Biochemist: The target is a DUF192 domain-containing protein from Selenomonadaceae, possibly just one domain of it: MEIKITTADTFFARFRGLMLRRHLPAGHGLLLTPCNSIHMCFMRFAIDAIFIDRNYRVLKIARNVKPWIGLAWCKDAWGVVEINAGEANTLQVGTTLKLSTGDVR

The starting design is a 74-residue helical minibinder: NRREKIERALRLAEEIIEGLRRMGLSEEEARELEEMVEELRGRLEAGDMKFVEKTLRILEVAHREVRRAERAAQ

Computed backbone of the complex, before any changes:
């Protein structure tokens, strides 16, 4: 599974996340790092949250995380990839994600 | 009670926006978040106590995060 990402690696970028967006293009995501938890405060749409380690191996998948009330956590995660709800439906824990980005880890 | 929790949630949402402004959120972005607070008010007033309590908890977490970030920037 390959995802085109933007990386949020500052407090403001991670906290803001996808707050101001009304939608996310198919196959695109936001990588929050370092990060092991998310909340859906000020979100407009549901997401799938993919918790990963430093090698992009999937540790946990929180599906259909809802605006305002959604909360997800993975203690050992180095980062979280947020994508449109439903786009992770065939993804499994243990898979290594392919992320297309210009950002340096 | 339910009304008190709704008012507290909305107050926290406003305080979060204020904190983000102090950290550089633009006026246009803040206006968009204020619109979302008005939408939230409607959802809270229509929602059951479970929705209100979950939303309040999330706003408390987010509020604490903003306050922490503000202290670190001083």
């Amino acid at each position: 599974m390959e995802i085109k990402i933007t990386t949020a690696d500052t407090f403001f970028a991670r906290f803001r996340g996808l707050m101001l967006r009304r939608h996310l293009p198919a196959g695109h995501g936001l990588l929050l790092t370092p990060c092991n938890s998310i909340h859906m405060c000020f979100m407009r749409f549901a997401i799938d949250a993919i918790f990963i380690d430093r090698n992009y191996r999937v540790l946990k998948i929180a599906r259909n995380v809802k605006p305002w009330i959604g909360l997800a956590w993975c203690k050992d995660a180095w980062g979280v990839v947020e994508i449109n709800a439903g786009e992770a439906n065939t993804l499994q824990v243990g898979t290594t994600l392919k992320l297309s980005t210009g950002d340096v880890r | 009670n339910r009304r008190e929790k709704i008012e507290r949630a909305l107050r926290l949402a406003e305080e979060i926006i204020e904190g983000l402004r102090r950290m550089g959120l633009s006026e246009e972005e803040a206006r968009e978040l204020e619109e979302m607070v008005e939408e939230l008010r409607g959802r809270l007033e229509a929602g059951d106590m479970k929705f209100v309590e979950k939303t309040l908890r999330i706003l408390e977490v987010a509020h604490r995060e903003v306050r922490r970030a503000e202290r670190a920037a001083q």

What does the site look like?

Structural biologist: It is largely hydrophobic. The target presents F11, F12 and F15 on a helix, H39 and L71 on strands, and M19, L20, C41, F42, R44, W68 and I69 on loops. All structures and outcomes here come from computation, not from laboratory measurement.

Biochemist: What happens with I to A at position 58, in the binder's third helix?

Structural biologist: Predicted affinity rises, and this variant becomes the working design. I58 lies against the target's C41, I69 and L71, while alanine reaches only L71. The binder's V61 now meets L71 too, although its E39 loses a salt bridge to target R44 and its E65 a hydrogen bond to target H39. The smaller side chain may let the helix settle more comfortably.

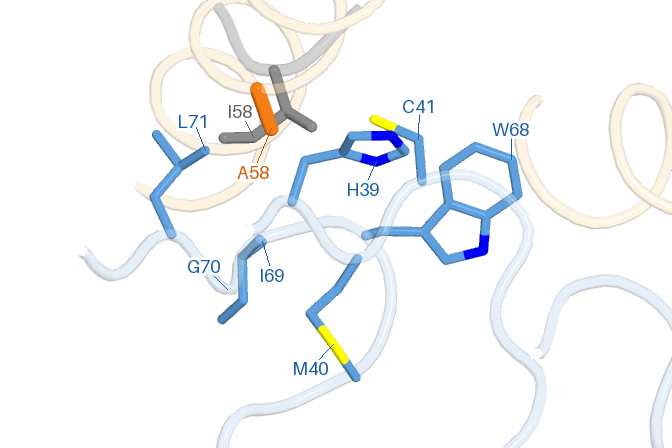
I to A at position 58 near target C41, I69 and L71, with the old side chain gray, the new one orange and target residues blue. Each close-up shows one of several predicted models, with close polar atoms joined by dashes; a bond that most other predictions lack is treated as absent in the text.

Biochemist: And V to I at position 66, further along that helix?

Structural biologist: This edit is predicted to strengthen binding and joins A58 in the working design. Both side chains rest on the target's F15, so there is no new partner. Isoleucine's extra carbon plausibly covers the aromatic ring more fully.

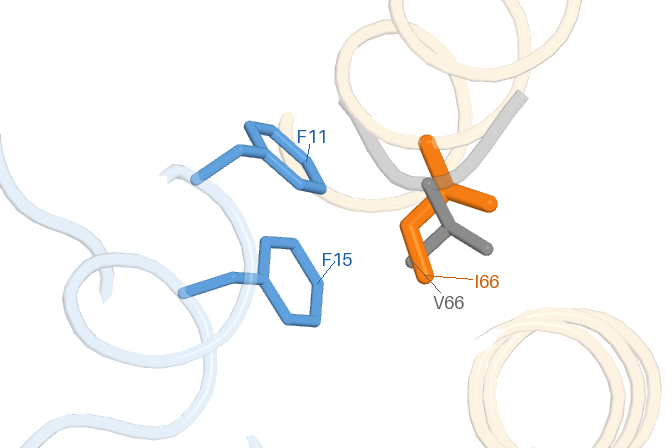
V to I at position 66, with target F11 and F15.

Biochemist: What about I to V at position 17, in the first helix?

Structural biologist: Predicted affinity is about the same, so I17 stays. Valine still reaches the target's F42, suggesting that the deleted carbon contributes little.

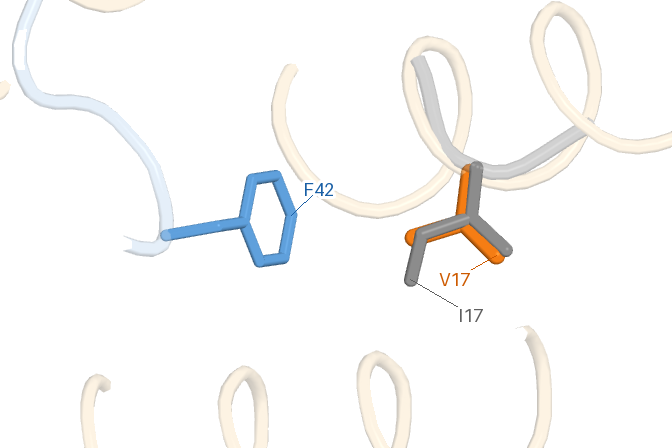
I to V at position 17, beside target F42.

Biochemist: How does A to F at position 62, in the third helix, fare?

Structural biologist: It is predicted to weaken binding and is dropped. A62 nestles among the target's F15, H39 and C41. Phenylalanine gives up F15 and reaches target M19 and F42. Binder A69 gains target F15, but binder I16 loses it, and binder L20 loses target F12. The ring seems to displace neighbouring packing as it makes room for itself.

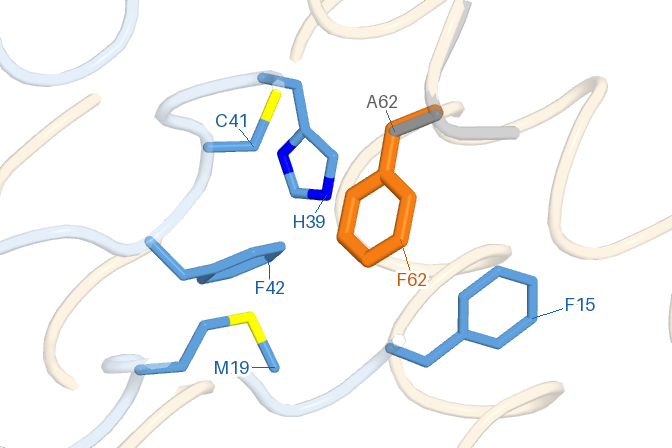
A to F at position 62, among target F15, M19, H39, C41 and F42.

Biochemist: And V to I at position 37, in the second helix?

Structural biologist: There is no real change in predicted affinity, and V37 remains. Either residue touches the target's F42, and the added carbon finds no further partner.

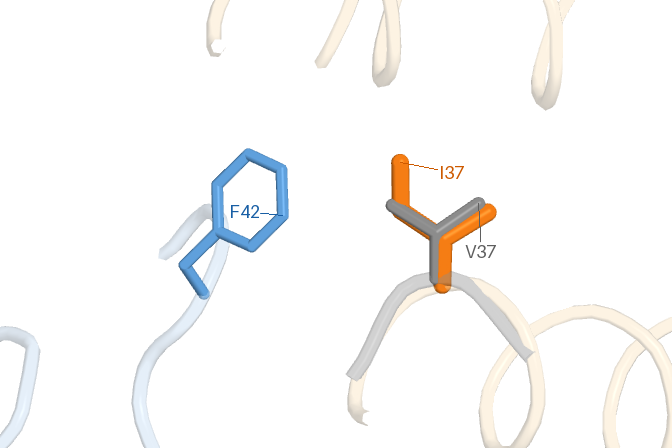
V to I at position 37, next to target F42.

Biochemist: What does R to K at position 57, in the third helix, do?

Structural biologist: Predicted affinity holds level, so the working design keeps R57. Both residues are positively charged and only graze the target's L71, so little changes at the interface.

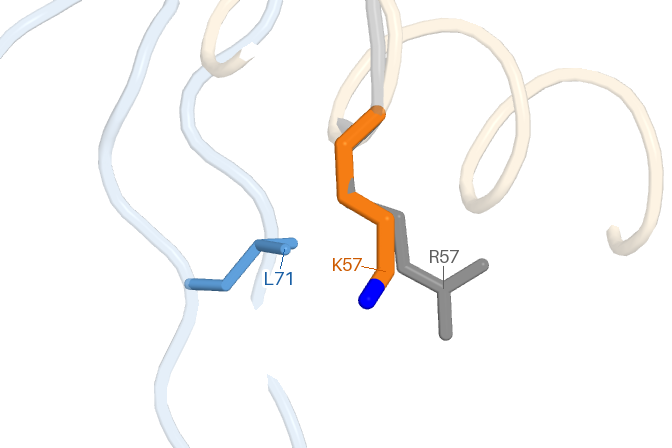
R to K at position 57, with target L71.

Biochemist: What about V to A at position 61, a turn further on?

Structural biologist: Predicted affinity falls, and V61 is retained. Valine leans on the target's L71, whereas alanine makes no lasting contact. The binder's A58 also loses L71, and its A62 loses target H39 and C41. Valine may therefore help seat this whole stretch of helix.

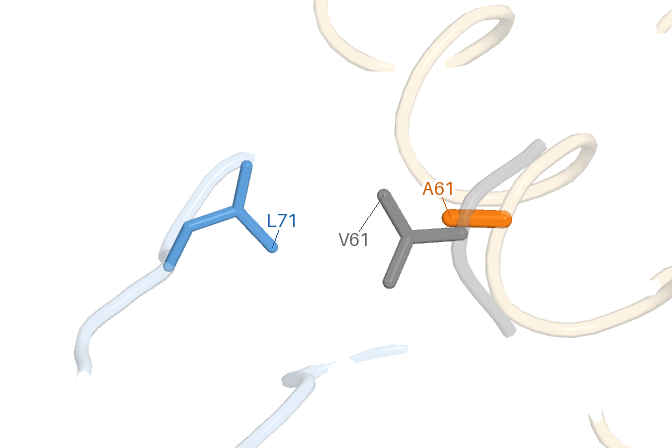
V to A at position 61, beside target L71.

Biochemist: How about M to E at position 36, in the second helix?

Structural biologist: The edit is predicted to weaken binding, so it is left out. M36 spans the target's F42, R44 and W68. Glutamate forms a salt bridge with R44 but abandons the aromatic rings. That charge pair apparently cannot repay the lost hydrophobic packing, even with binder L33 newly touching target M19.

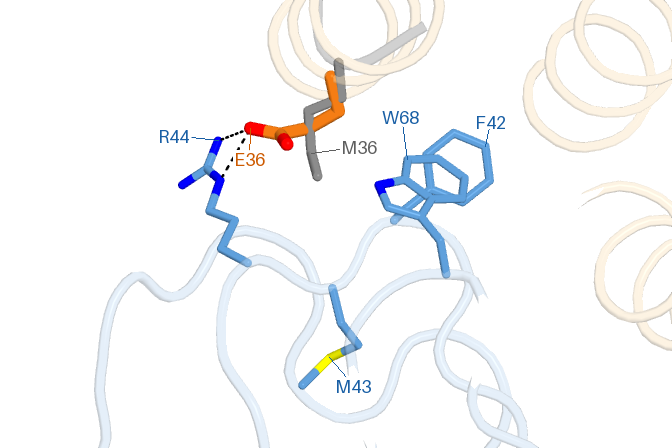
M to E at position 36, with target F42, M43, R44 and W68.

Biochemist: And A to I at position 58, which restores the starting residue?

Structural biologist: Predicted affinity falls sharply, and A58 stays. Isoleucine adds the target's I69 to the contact with L71, but binder V61 loses L71 and binder A62 loses target C41. This fits the idea that bulk here holds neighbouring residues away from the target.

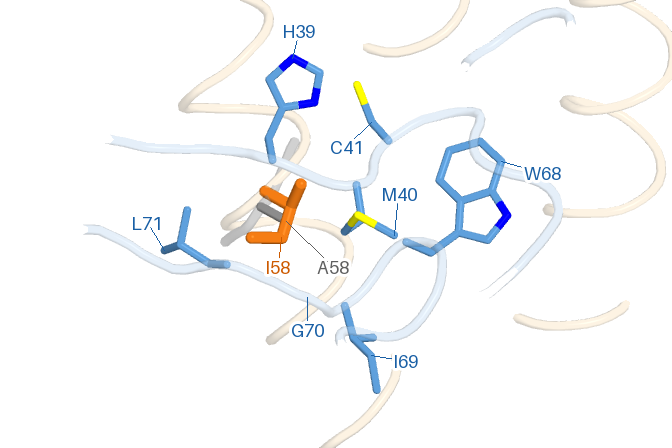
A to I at position 58, near target C41, I69 and L71.

Biochemist: What about A to W at the same position, 58?

Structural biologist: Tryptophan is predicted to weaken binding greatly and is not adopted. It keeps the target's L71, lies against I69 and hydrogen-bonds to that residue's backbone, yet binder V61 again loses L71. The contacts a large side chain makes here seem to be worth less than the fit it disturbs.

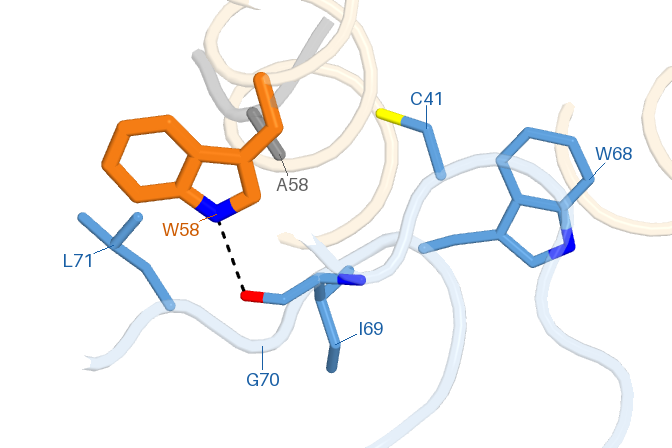
A to W at position 58, with target W68, I69, G70 and L71.

Biochemist: What comes of L to Y at position 20, in the binder's first helix?

Structural biologist: Predicted affinity hardly moves, so leucine remains. It touches the target's F12 and F15, while tyrosine keeps F15 and trades F12 for M19 and F42. Binder L33 gains target M19, but binder I16 and A62 lose target F15. The gains and losses may roughly cancel.

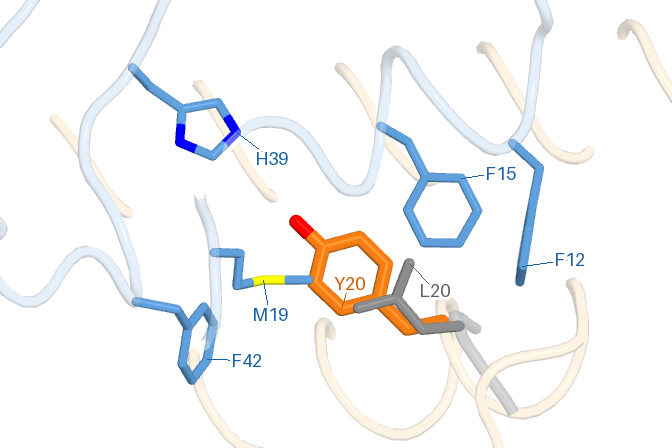
L to Y at position 20, among target F12, F15, M19 and F42.

Biochemist: And M to I at position 36, back in the second helix?

Structural biologist: Predicted affinity falls steeply, and M36 is kept. Isoleucine still meets the target's F42, R44 and W68. Nearby, the binder even gains contacts, from A13 to target F42 and T55 to target W68, and a salt bridge from E39 to target R44. However, binder A58 and V61 lose target L71, and binder A62 loses target H39. The branched side chain may shift the binder in a way that flexible methionine does not.

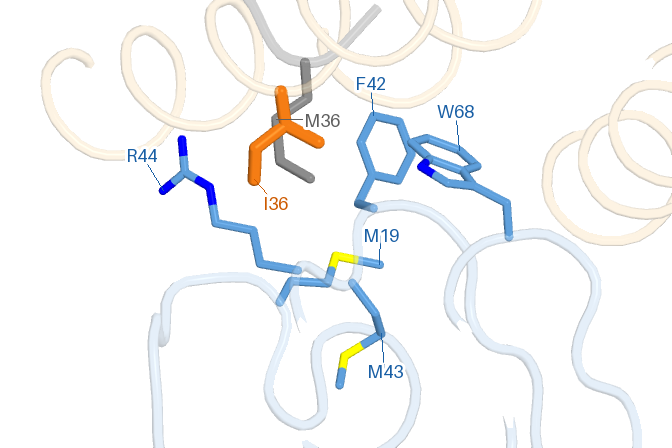
M to I at position 36, with target F42, R44 and W68.

Biochemist: How does A to V at position 62, in the third helix, turn out?

Structural biologist: It is predicted to weaken binding, so alanine stays. Valine touches the same target residues, F15, H39 and C41, and the contacts alone don't explain the loss. Taken with the phenylalanine variant, it suggests there is little spare room here.

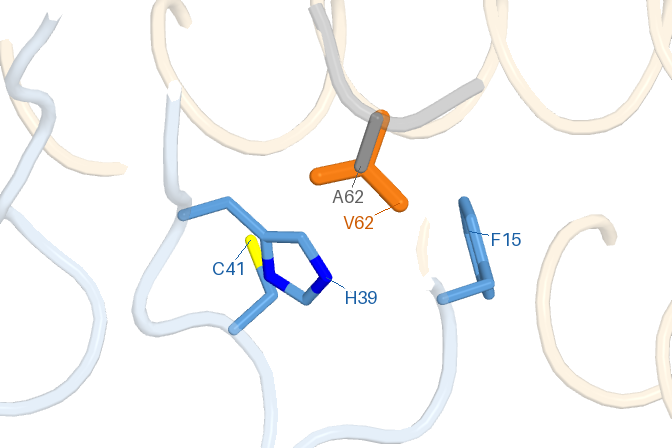
A to V at position 62, among target F15, H39 and C41.

Biochemist: What about L to Y at position 40, in the second helix?

Structural biologist: A large fall in predicted affinity follows, and the edit is discarded. Both side chains lie against the target's W68, so the contacts offer no clear reason. A rigid ring with a polar hydroxyl may fit this spot less well than leucine.

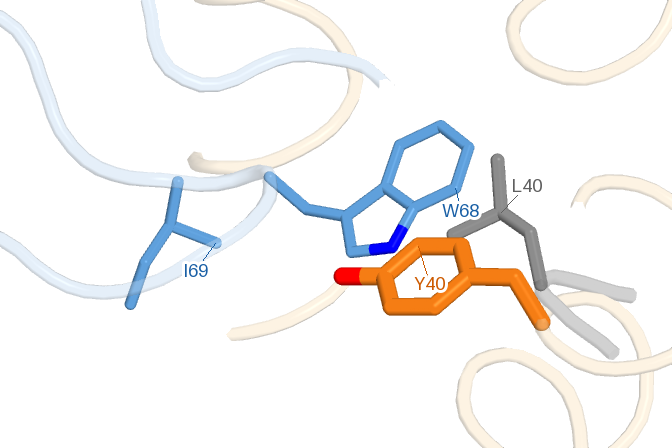
L to Y at position 40, near target W68 and I69.

Biochemist: And F to L at position 51, early in the third helix?

Structural biologist: Predicted affinity is essentially unchanged, and F51 remains. Phenylalanine rests on the target's I69, which leucine only brushes, so that contact appears to matter little.

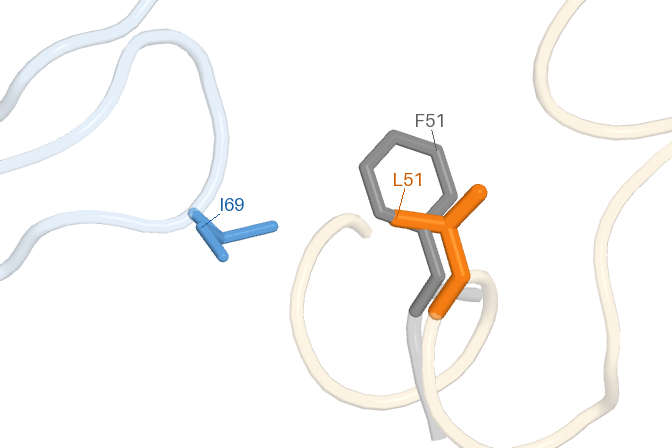
F to L at position 51, beside target I69.

Biochemist: What happens with E to G at position 39, in the second helix?

Structural biologist: It makes no appreciable difference to predicted binding and is not carried forward. In the working design, E39 only skims the target's R44, so there is little to lose. Glycine has no persistent contact, while binder R57 comes to rest on target L71.

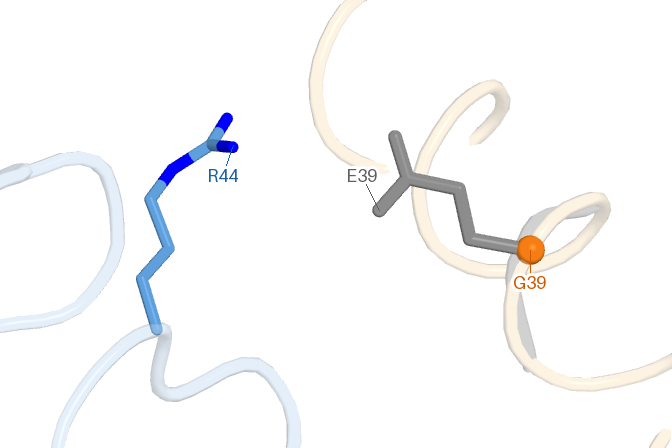
E to G at position 39, with target R44.

Biochemist: How about A to L at position 13, in the first helix?

Structural biologist: Predicted affinity falls, so A13 is retained. Alanine scarcely reaches the target's F42. Leucine presses on F42 and W68, but binder I16 loses its own hold on F42. The larger residue may be crowding a surface that is already well covered.

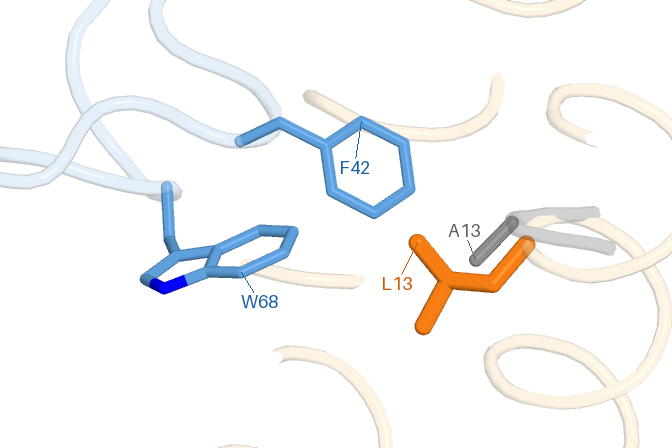
A to L at position 13, near target F42 and W68.

Biochemist: And L to V at position 33, in the second helix?

Structural biologist: This variant is predicted to weaken binding substantially and is set aside. Valine keeps leucine's partners, the target's L20 and F42. Binder E32 loses target L20, while the binder's own L20 gains target M19 and its R57 gains target L71. Those shifts hardly explain so large a loss, but valine is shorter and less suited to a helix, and may fill the space poorly.

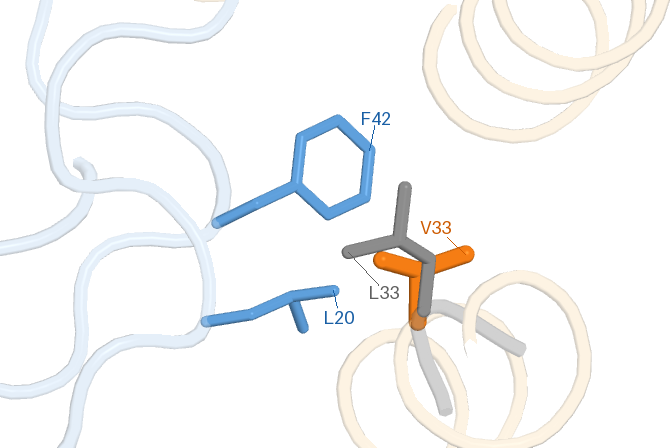
L to V at position 33, with target L20 and F42.

Biochemist: What about K to W at position 54, in the third helix?

Structural biologist: Predicted affinity stays about where it is, and so K54 remains. Lysine and tryptophan both lie against the target's I69, and binder R57 gains target L71. The large ring seems to offer no advantage over lysine's hydrocarbon stretch.

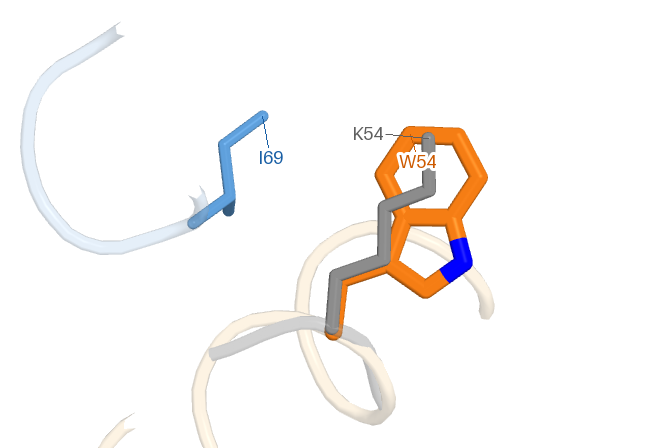
K to W at position 54, next to target I69.

Biochemist: Which design comes out best overall?

Structural biologist: The one carrying I to A at position 58 and V to I at position 66. Its predicted affinity is far higher than that of the starting design, and its interface is modelled with confidence. Its sequence is: NRREKIERALRLAEEIIEGLRRMGLSEEEARELEEMVEELRGRLEAGDMKFVEKTLRALEVAHREIRRAERAAQ

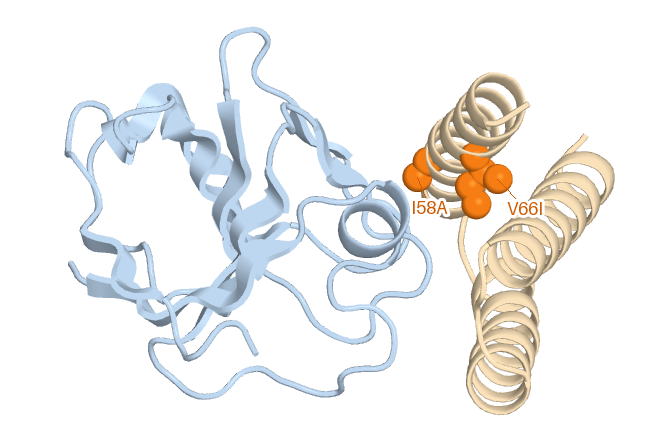
The whole final complex, with the target pale blue, the binder pale orange and the side chains that differ from the start as orange spheres.

Biochemist: So what does this target want from a binder?

Structural biologist: The predictions favor closely fitted hydrophobic packing. On the binder's second helix, they favor leucine at 33 against target L20 and F42, methionine at 36 across target F42, R44 and W68, and leucine at 40 on target W68. On the third helix, they favor alanine at 58 and 62, with valine at 61 on target L71 and isoleucine at 66 on target F15. The first helix adds I16, I17, L20 and M23 against the target's phenylalanines.

Binder positions 17, 20, 37, 39, 51, 54 and 57 tolerate the substitutions tried, without a predicted gain. The predictions argue against extra bulk at 13, 58 and 62, shortening 33 or 61, tyrosine at 40, and glutamate or isoleucine at 36. Above all, they favor keeping the third helix seated against the target's H39, C41 and L71 over adding a salt bridge, hydrogen bond or large side chain at the expense of existing packing.